# A nanobody against a Bacillota manganese transport regulator

The nanobody covers a highly charged, mostly helical surface of the manganese transport regulator from Bacillota. Its CDR2 lies along a helix and the adjoining loop, while CDR3 reaches across neighbouring helices rich in acidic and basic side chains.

Target sequence: MNISKEDYLKVIYELGGENDLVSNKDIAIRLDISAPSVSEMIKKLLQDGFVEHTLYQGIRLTEYGTKEAKKIRNRHLLWEFFLVEKLGYNLDEIHEEAEKLEHVTSDILEERLDRYLNYPKECPHGSKIIREE

Starting nanobody: QVQLVESGGGLVQAGGSLRLSCTASGRAVSSLVMAWFRQAPGKERDRVSAIGASVGETWYHDSVKGRFTISRDNAKNTVYLQMNSLKPEDTAVYYCAAIFAYGYGEGDGYDYWGQGTQVTVSS

Modelled complex:
């Protein structure tokens, strides 16, 4: 699997990166990739303003990074809801499909999907879909 | 749907060794991030070590680094914690925990836990 900036942001958020420092080692473990690969991508995320670094202690999402991470996570969860509720997928089958769809979802598609599904509050696994406003 | 069973705890003298085992069922350990936690009486549960799914990156708490080794045997669906040079402060109930690796399932934290195995290190 080719691990994107969006995948990193989602994982950093899931590890508590909105409010707490997250180590490169924990990112590497969660993403199941090498520590050097994580270090390389973290430099790019710093340059793009998605994360901030506390020397020798880890990284945290910026406000901008948090907004982007929540967006990707919400797209993932909306697709999972759609796949189960509208297409009859088994819970064991939806994660891989949603991982692919989340990266190709436009803002307008996400909005229209959310509306079509009547703004679900959580995915079929019980993860909460958190919306701004 | 993921079940974790620990074994290998017991009483050992300071300086001794033990190997803990955690056997998973319901899912392959190659799709799980596996970790060992420990809880001493009156203390909070702390993560001791973790290992990634297939690449196998490892993490160790500073208090055990160099003494403990986490490893995985995919054929036995089992994760091990080799504990060497044991100290009385290592005395705790040790718990195996798991979360799906990225791409294999949802998880915001360690969702699956074993029942624990007691490790007692006598001085």
């Amino acid at each position: 699997m080719n691990i994107s900036k969006e995948d990193y942001l989602k994982v950093i958020y899931e590890l508590g990166g909105e409010n707490d420092l997250v180590s490169n080692k924990d990112i590497a473990i969660r993403l199941d990739i090498s520590a050097p690969s994580v270090s390389e991508m973290i430099k790019k995320l710093l340059q793009d303003g998605f994360v901030e670094h506390t020397l020798y202690q880890g990284i945290r999402l910026t406000e901008y990074g948090t907004k982007e991470a929540k967006k990707i996570r919400n797209r993932h969860l909306l697709w999972e809801f759609f796949l189960v509720e509208k297409l009859g997928y088994n819970l064991d089958e939806i994660h891989e499909e949603a991982e692919k769809l989340e990266h190709v979802t436009s803002d307008i598609l996400e909005e229209r999907l959310d509306r079509y599904l009547n703004y679900p509050k959580e995915c079929p696994h019980g993860s909460k879909i958190i919306r701004e406003e | 749907q993921v079940q974790l069973v620990e074994s290998g705890g017991g009483l050992v003298q300071a300086g001794g060794s033990l190997r803990l085992s955690c056997t998973a069922s319901g899912r392959a350990v190659s799709s799980l991030v596996m970790a060992w936690f420990r809880q001493a009486p009156g203390k909070e549960r702390d993560r001791v070590s973790a290992i990634g799914a297939s690449v196998g990156e490892t993490w160790y708490h500073d208090s055990v680094k160099g003494r403990f080794t986490i490893s995985r045997d995919n054929a036995k669906n089992t994760v091990y914690l080799q504990m060497n040079s044991l100290k009385p402060e290592d005395t705790a109930v040790y718990y195996c925990a798991a979360i799906f690796a990225y791409g294999y399932g949802e998880g915001d934290g360690y969702d699956y836990w074993g029942q624990g195995t007691q490790v007692t290190v006598s001085s």

All structures and binding changes here are a computational model's predictions, not experimental observations. Residues are numbered sequentially along each chain, without an antibody numbering scheme. Each mutant is built on and compared with the current lead, initially the starting nanobody.

## 1. V55I/A101I

This mutant is predicted to bind worse. In CDR2, I55 repeats valine's contacts with target D32 and I33, while I101 in CDR3 gains packing against D32. The pose shifts, however, and binder Y102 loses its hydrogen bond to target D7, which may outweigh the gain.

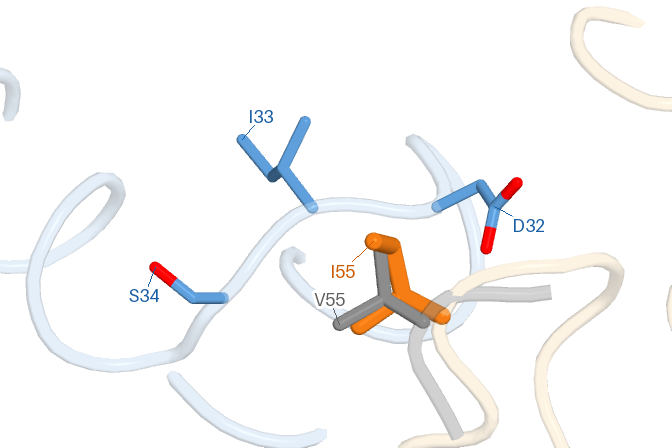
V55I beside target D32, I33 and S34, with the old side chain gray, the new one orange and target residues blue. The close-ups each come from a single predicted structure, whose polar contacts are dashed; the text goes by what most predictions agree on, which may be fewer bonds.

## 2. S54R/Y104I/G109N

The predicted effect is neutral. Y104 in CDR3 hardly reaches the target, whereas isoleucine nestles among target K10, E14, R73, H76 and L77. Possibly offsetting this, R54 in CDR2 lacks serine's side-chain hydrogen bond to target D32, and the shifted pose weakens binder Y102's contacts. N109 makes no lasting contact.

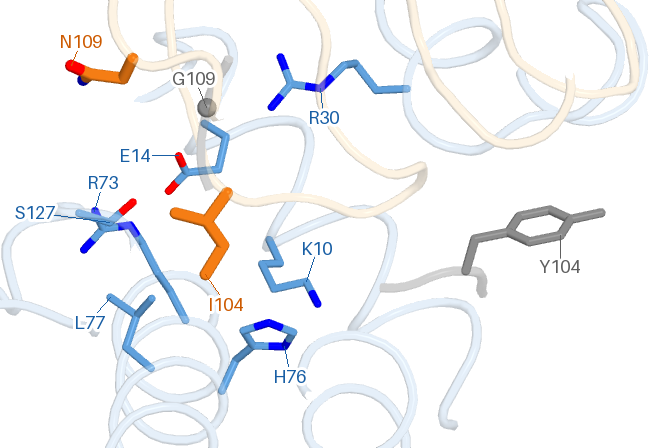
Y104I and G109N near target K10, E14, R30 and H76, with the old binder overlaid on the new pose.

## 3. S54R/Y102R/Y104I/G109N

These mutations are expected to enhance affinity, and the mutant becomes the current lead. It differs from mutant 2 only by Y102R, so arginine earns the credit in this background. Tyrosine hydrogen-bonds to target D7 and E99; arginine forms salt bridges with both and keeps the backbone bond to R30. A positive charge plausibly suits this acidic pair better.

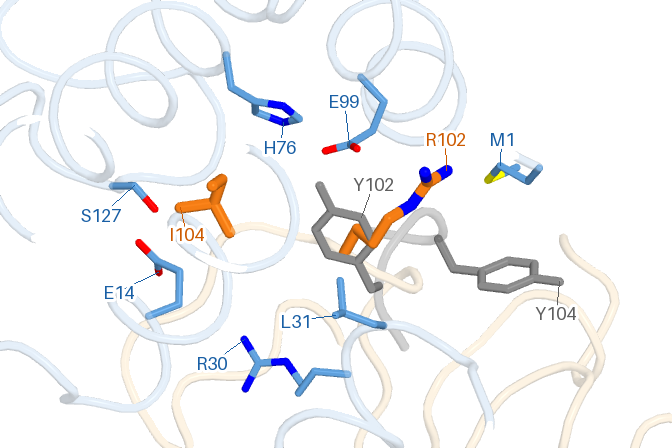
Y102R and Y104I among target E14, R30, L31, H76 and E99.

## 4. R27H/G105N

Predicted binding is essentially unchanged. H27 in CDR1 gives up arginine's salt bridge to target E96, and N105 in CDR3 preserves glycine's backbone bonds to E14 and R30. That salt bridge appears dispensable, but the current lead stays.

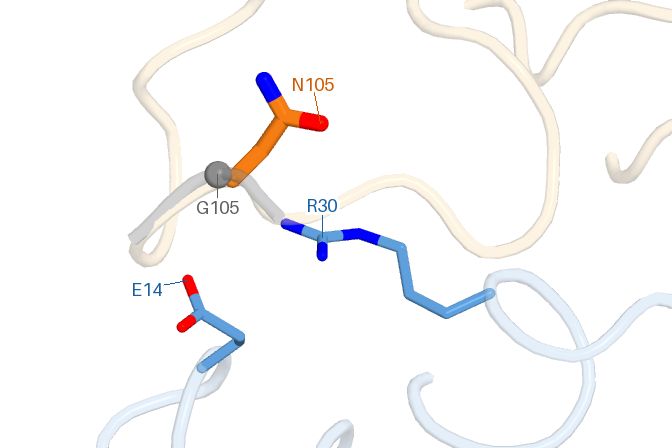
G105N beside target E14 and R30.

## 5. A53P/F100N/I104L

By the model, this mutant is less likely to bind. Proline has no backbone NH to donate, and CDR2 position 53 loses its bond to target D32. In CDR3, N100 abandons phenylalanine's packing on target D92 and H95, and L104 misses R73. Any of these losses could matter.

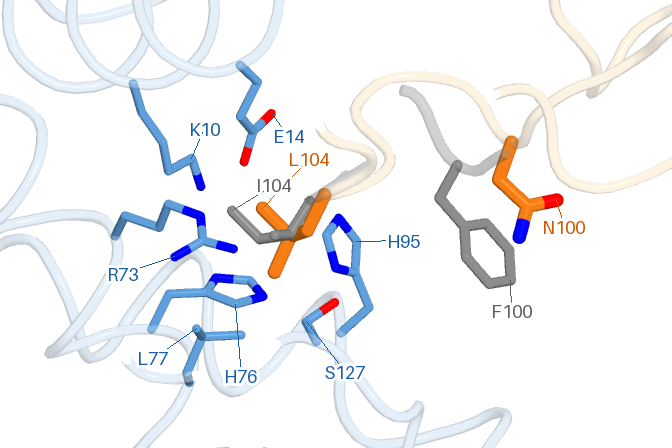
I104L and F100N with target K10, R73, H76, L77 and H95.

## 6. F100H/A101I

The pair is predicted to bind more tightly and is carried forward. H100 keeps a ring against target H95, while I101 adds packing on L31 and D32 and retains its backbone bond to H95. The larger aliphatic side chain probably buries more surface. A101I also appears in the weaker mutant 1, so any benefit may depend on its neighbours.

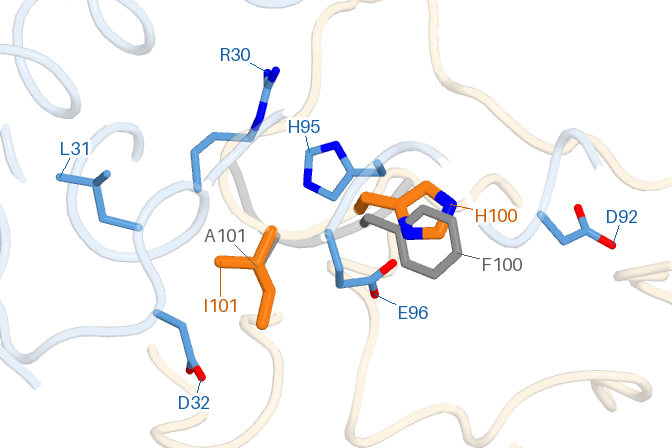
A101I and F100H near target L31, D32, D92 and H95.

## 7. A53P/V55I/R102Y

This combination is expected to reduce affinity. P53 and I55 preserve the contacts with target D32, but Y102 moves toward H95 and E96, giving up arginine's salt bridges to D7 and E99. Losing that charge pairing is the likeliest cause.

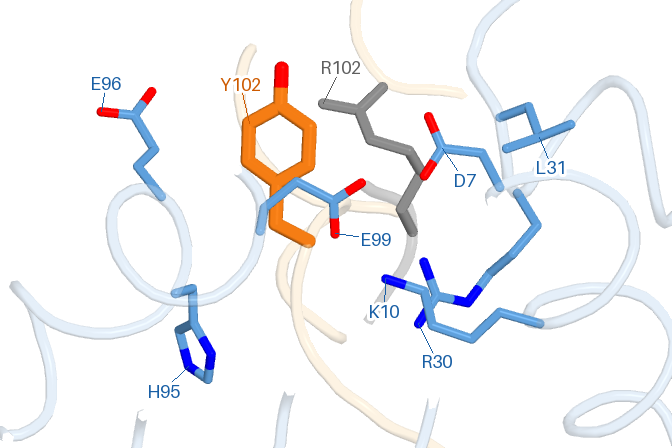
R102Y with target D7, R30, H95, E96 and E99.

## 8. I101P/R102Y/I104Y

The mutant is predicted to bind far worse. P101 loses isoleucine's packing on target L31 and D32. Y102 stays near D7 and E99 but cannot form salt bridges, and Y104 trades K10, E14 and R73 for E80, H95 and H125. Its new hydrogen bonds apparently do not compensate.

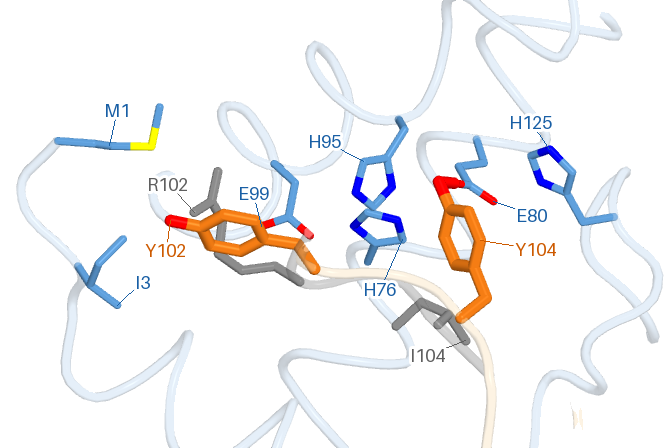
R102Y and I104Y with target H76, E80, H95, E99 and H125.

## 9. V55I/E106V/D111S

These changes are predicted to be beneficial, making this the current lead. V106 in CDR3 packs on target G126 and removes an acid from near E14, and binder G105 gains a backbone bond to target S127. I55 still touches target I33, while position 111 makes no steady contact before or after. Less charge repulsion is a plausible explanation, though no mutation is tested alone.

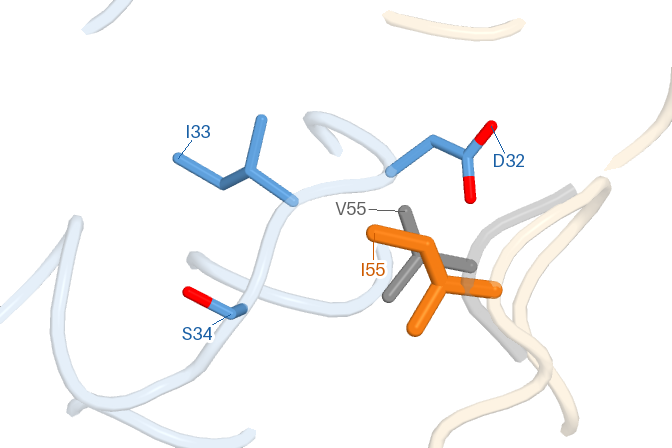
V55I next to target D32, I33 and S34.

## 10. V33I/R54A/I104E/N109D

A large drop in affinity is predicted. Binder positions 33 and 54 keep their contacts, but E104 loses all of isoleucine's packing and the pose shifts. A carboxylate is probably costly to bury beside target L77 and E14. D109 adds negative charge without finding a partner.

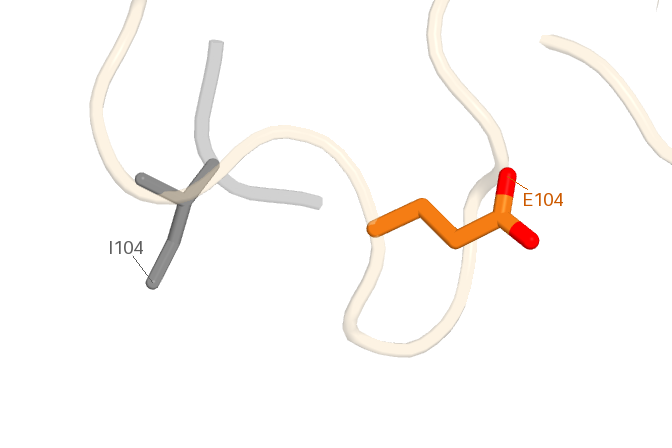
I104E, with the old binder overlaid on the new pose and no target residue close enough to draw.

## 11. H100S/R102Y/N109D

The model makes this mutant much less likely to bind. S100 loses the ring contact with target H95, and Y102 keeps none of arginine's interactions. The pose shifts, consistent with CDR3 losing two footholds at once.

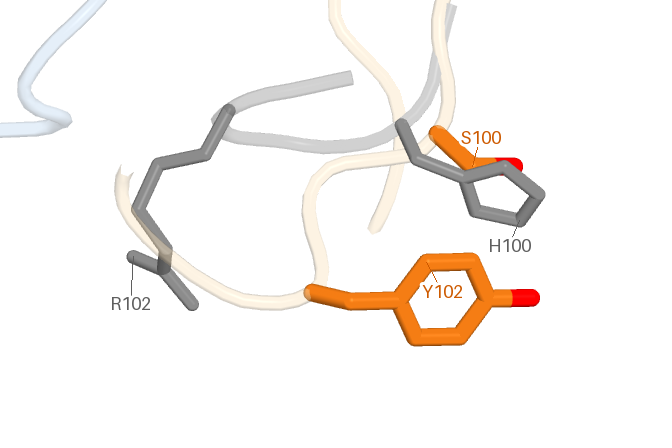
R102Y and H100S, with the old binder overlaid on the new pose and no target residue near enough to show.

## 12. I101P/R102Y/I104Y/N109G

Predicted binding is far weaker. Here Y104 touches the same target residues as isoleucine, and G109 adds a backbone bond to target R30. Yet position 101 loses its packing, position 102 its salt bridges, and CDR2 its bonds to target K25. Occupying the site at 104 seems insufficient without them.

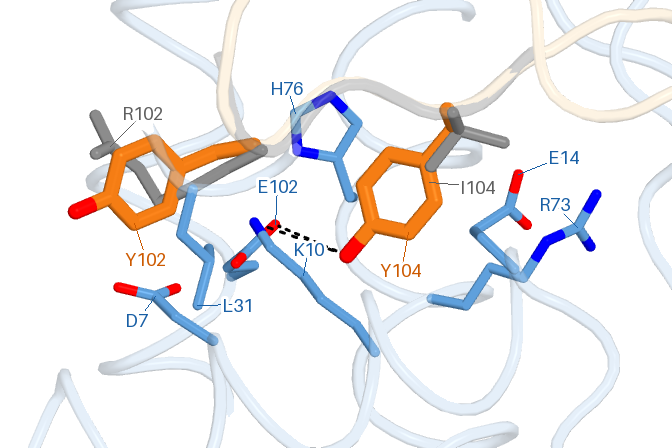
R102Y and I104Y among target D7, K10, E14, L31, R73 and H76.

## 13. V33N/I55P/R102K

This mutant is predicted to bind much more weakly, and the model cannot place it reliably, so no contacts explain the result. Lysine keeps the charge at 102, but N33 and P55 replace side chains that pack on target I29 and I33, respectively. Lysine itself therefore cannot be judged.

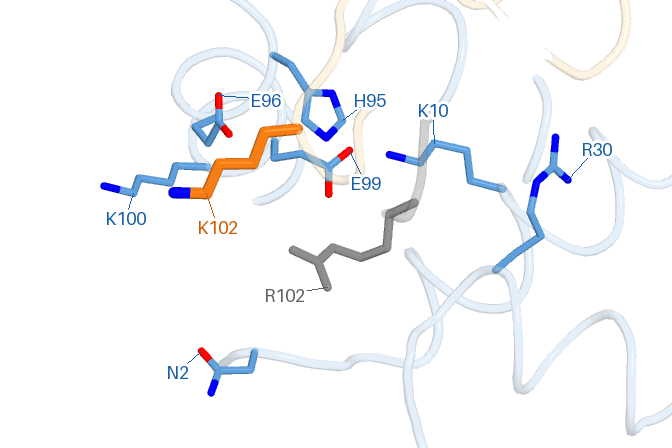
R102K near target K10, R30, H95 and E99, with the mutant overlaid on the earlier design's pose.

## 14. I104W/G105Y

The two mutations are predicted to be strongly deleterious. W104 hydrogen-bonds to target H76 but loses packing on E14, R73 and L77, while Y105 reaches H125. The pose shifts and binder H100 leaves target H95, suggesting that the two large rings fit poorly together.

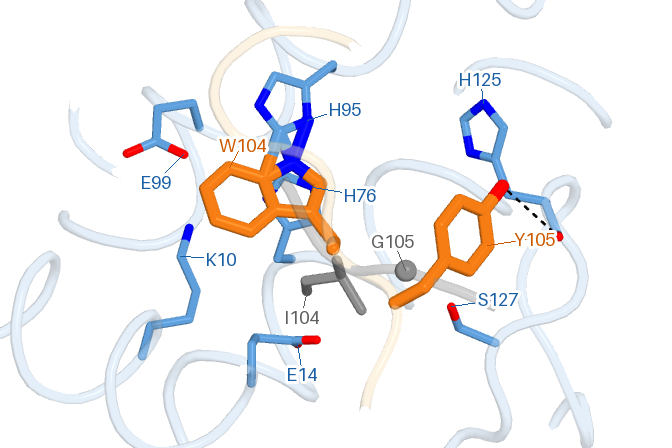
I104W and G105Y near target K10, E14, H76 and H125.

## 15. I101Y/R102H/I104T

Affinity is expected to fall sharply. Y101 loses target L31, H102 offers a hydrogen bond to E99 in place of two salt bridges, and T104 packs only on H76. Histidine is shorter than arginine and mostly uncharged, and threonine is probably too small and polar to replace isoleucine.

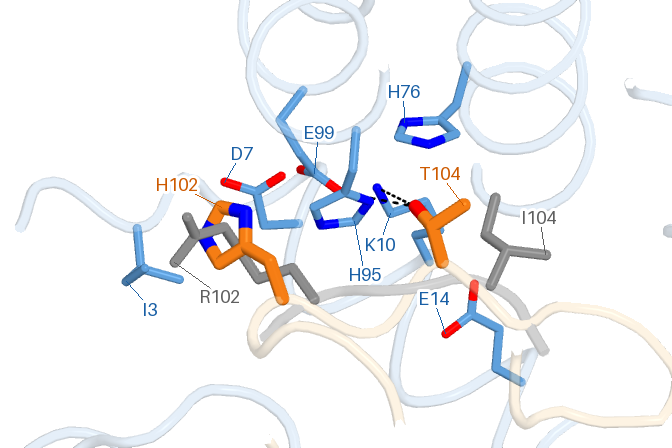
R102H and I104T with target D7, K10, H76 and E99.

## 16. I55T/R102Y

This pair is predicted to bind far worse. T55 adds a hydrogen bond to target D32, but Y102 turns toward H95 and E96, as in mutant 7, and binder I101 loses its packing. With the contacts at 55 intact, suspicion falls on the missing arginine.

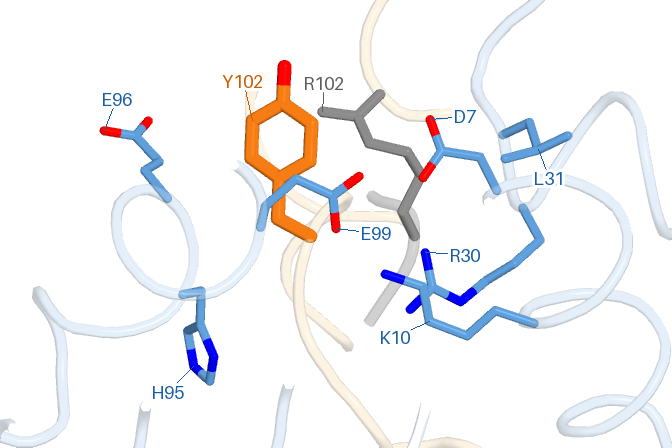
R102Y among target D7, L31, H95, E96 and E99.

## 17. V33I/H100S/I101P/I104Y

By the model, binding becomes far less likely. Binder I33 keeps valine's contacts, but S100 leaves target H95, P101 loses L31 and its backbone bond, and Y104 packs only on H95. R102 is retained, so arginine alone apparently cannot carry the loop.

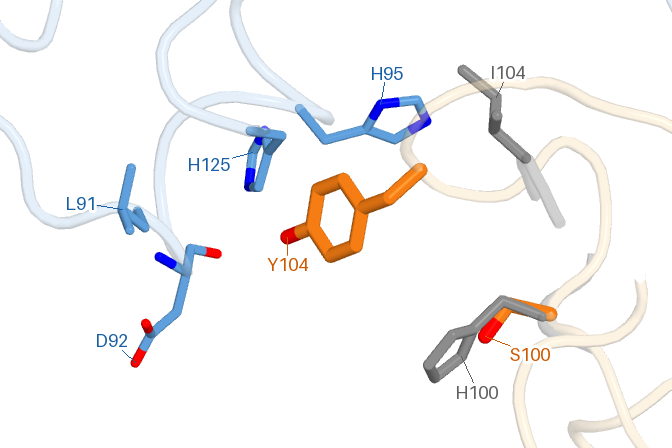
I104Y and H100S with target L91, D92, H95 and H125, the old binder overlaid on the new pose.

## 18. A53R/I104A/N109D

These mutations are expected to reduce affinity greatly. R53 gains a hydrogen bond to the backbone of target R30, but A104 loses K10, E14 and H76, and the pose shifts. A methyl group probably leaves the site underfilled, although the bulky R53 or acidic D109 could contribute.

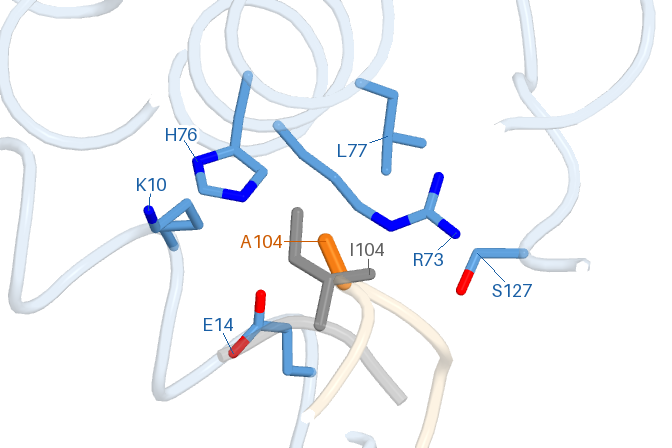
I104A among target K10, E14, R73, H76 and L77.

## The final design

Mutant 9 is the best overall, carrying S54R/V55I/F100H/A101I/Y102R/Y104I/E106V/G109N/D111S. It is predicted to bind far better than the starting nanobody, with a confidently modelled interface.

Final nanobody: QVQLVESGGGLVQAGGSLRLSCTASGRAVSSLVMAWFRQAPGKERDRVSAIGARIGETWYHDSVKGRFTISRDNAKNTVYLQMNSLKPEDTAVYYCAAIHIRGIGVGDNYSYWGQGTQVTVSS

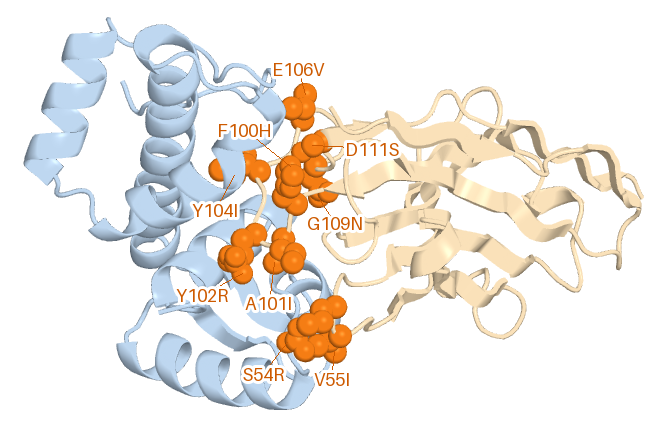
The final complex, with the target pale blue, the binder pale orange and side chains that differ from the start as orange spheres.

## What this target wants

The predictions favor an interface centred on CDR3. The clearest preference is arginine at binder position 102, bridging target D7 and E99. They also favor isoleucine at 104, against target L77 and its neighbours; isoleucine at 101, against L31 and D32; and a ring at 100, against H95. Uncharged residues at 106 and 111 may help.

Supporting contacts come from binder V33 on target I29 and R30, CDR2 backbone bonds to target D32, and salt bridges from binder E57 and framework R47 to target K25 and D26, respectively.

The predictions disfavor tyrosine or histidine at 102, proline at 101, small polar residues at 100, and small, acidic or aromatic residues at 104. Most of these changes are tested only in combination, so their individual costs remain uncertain.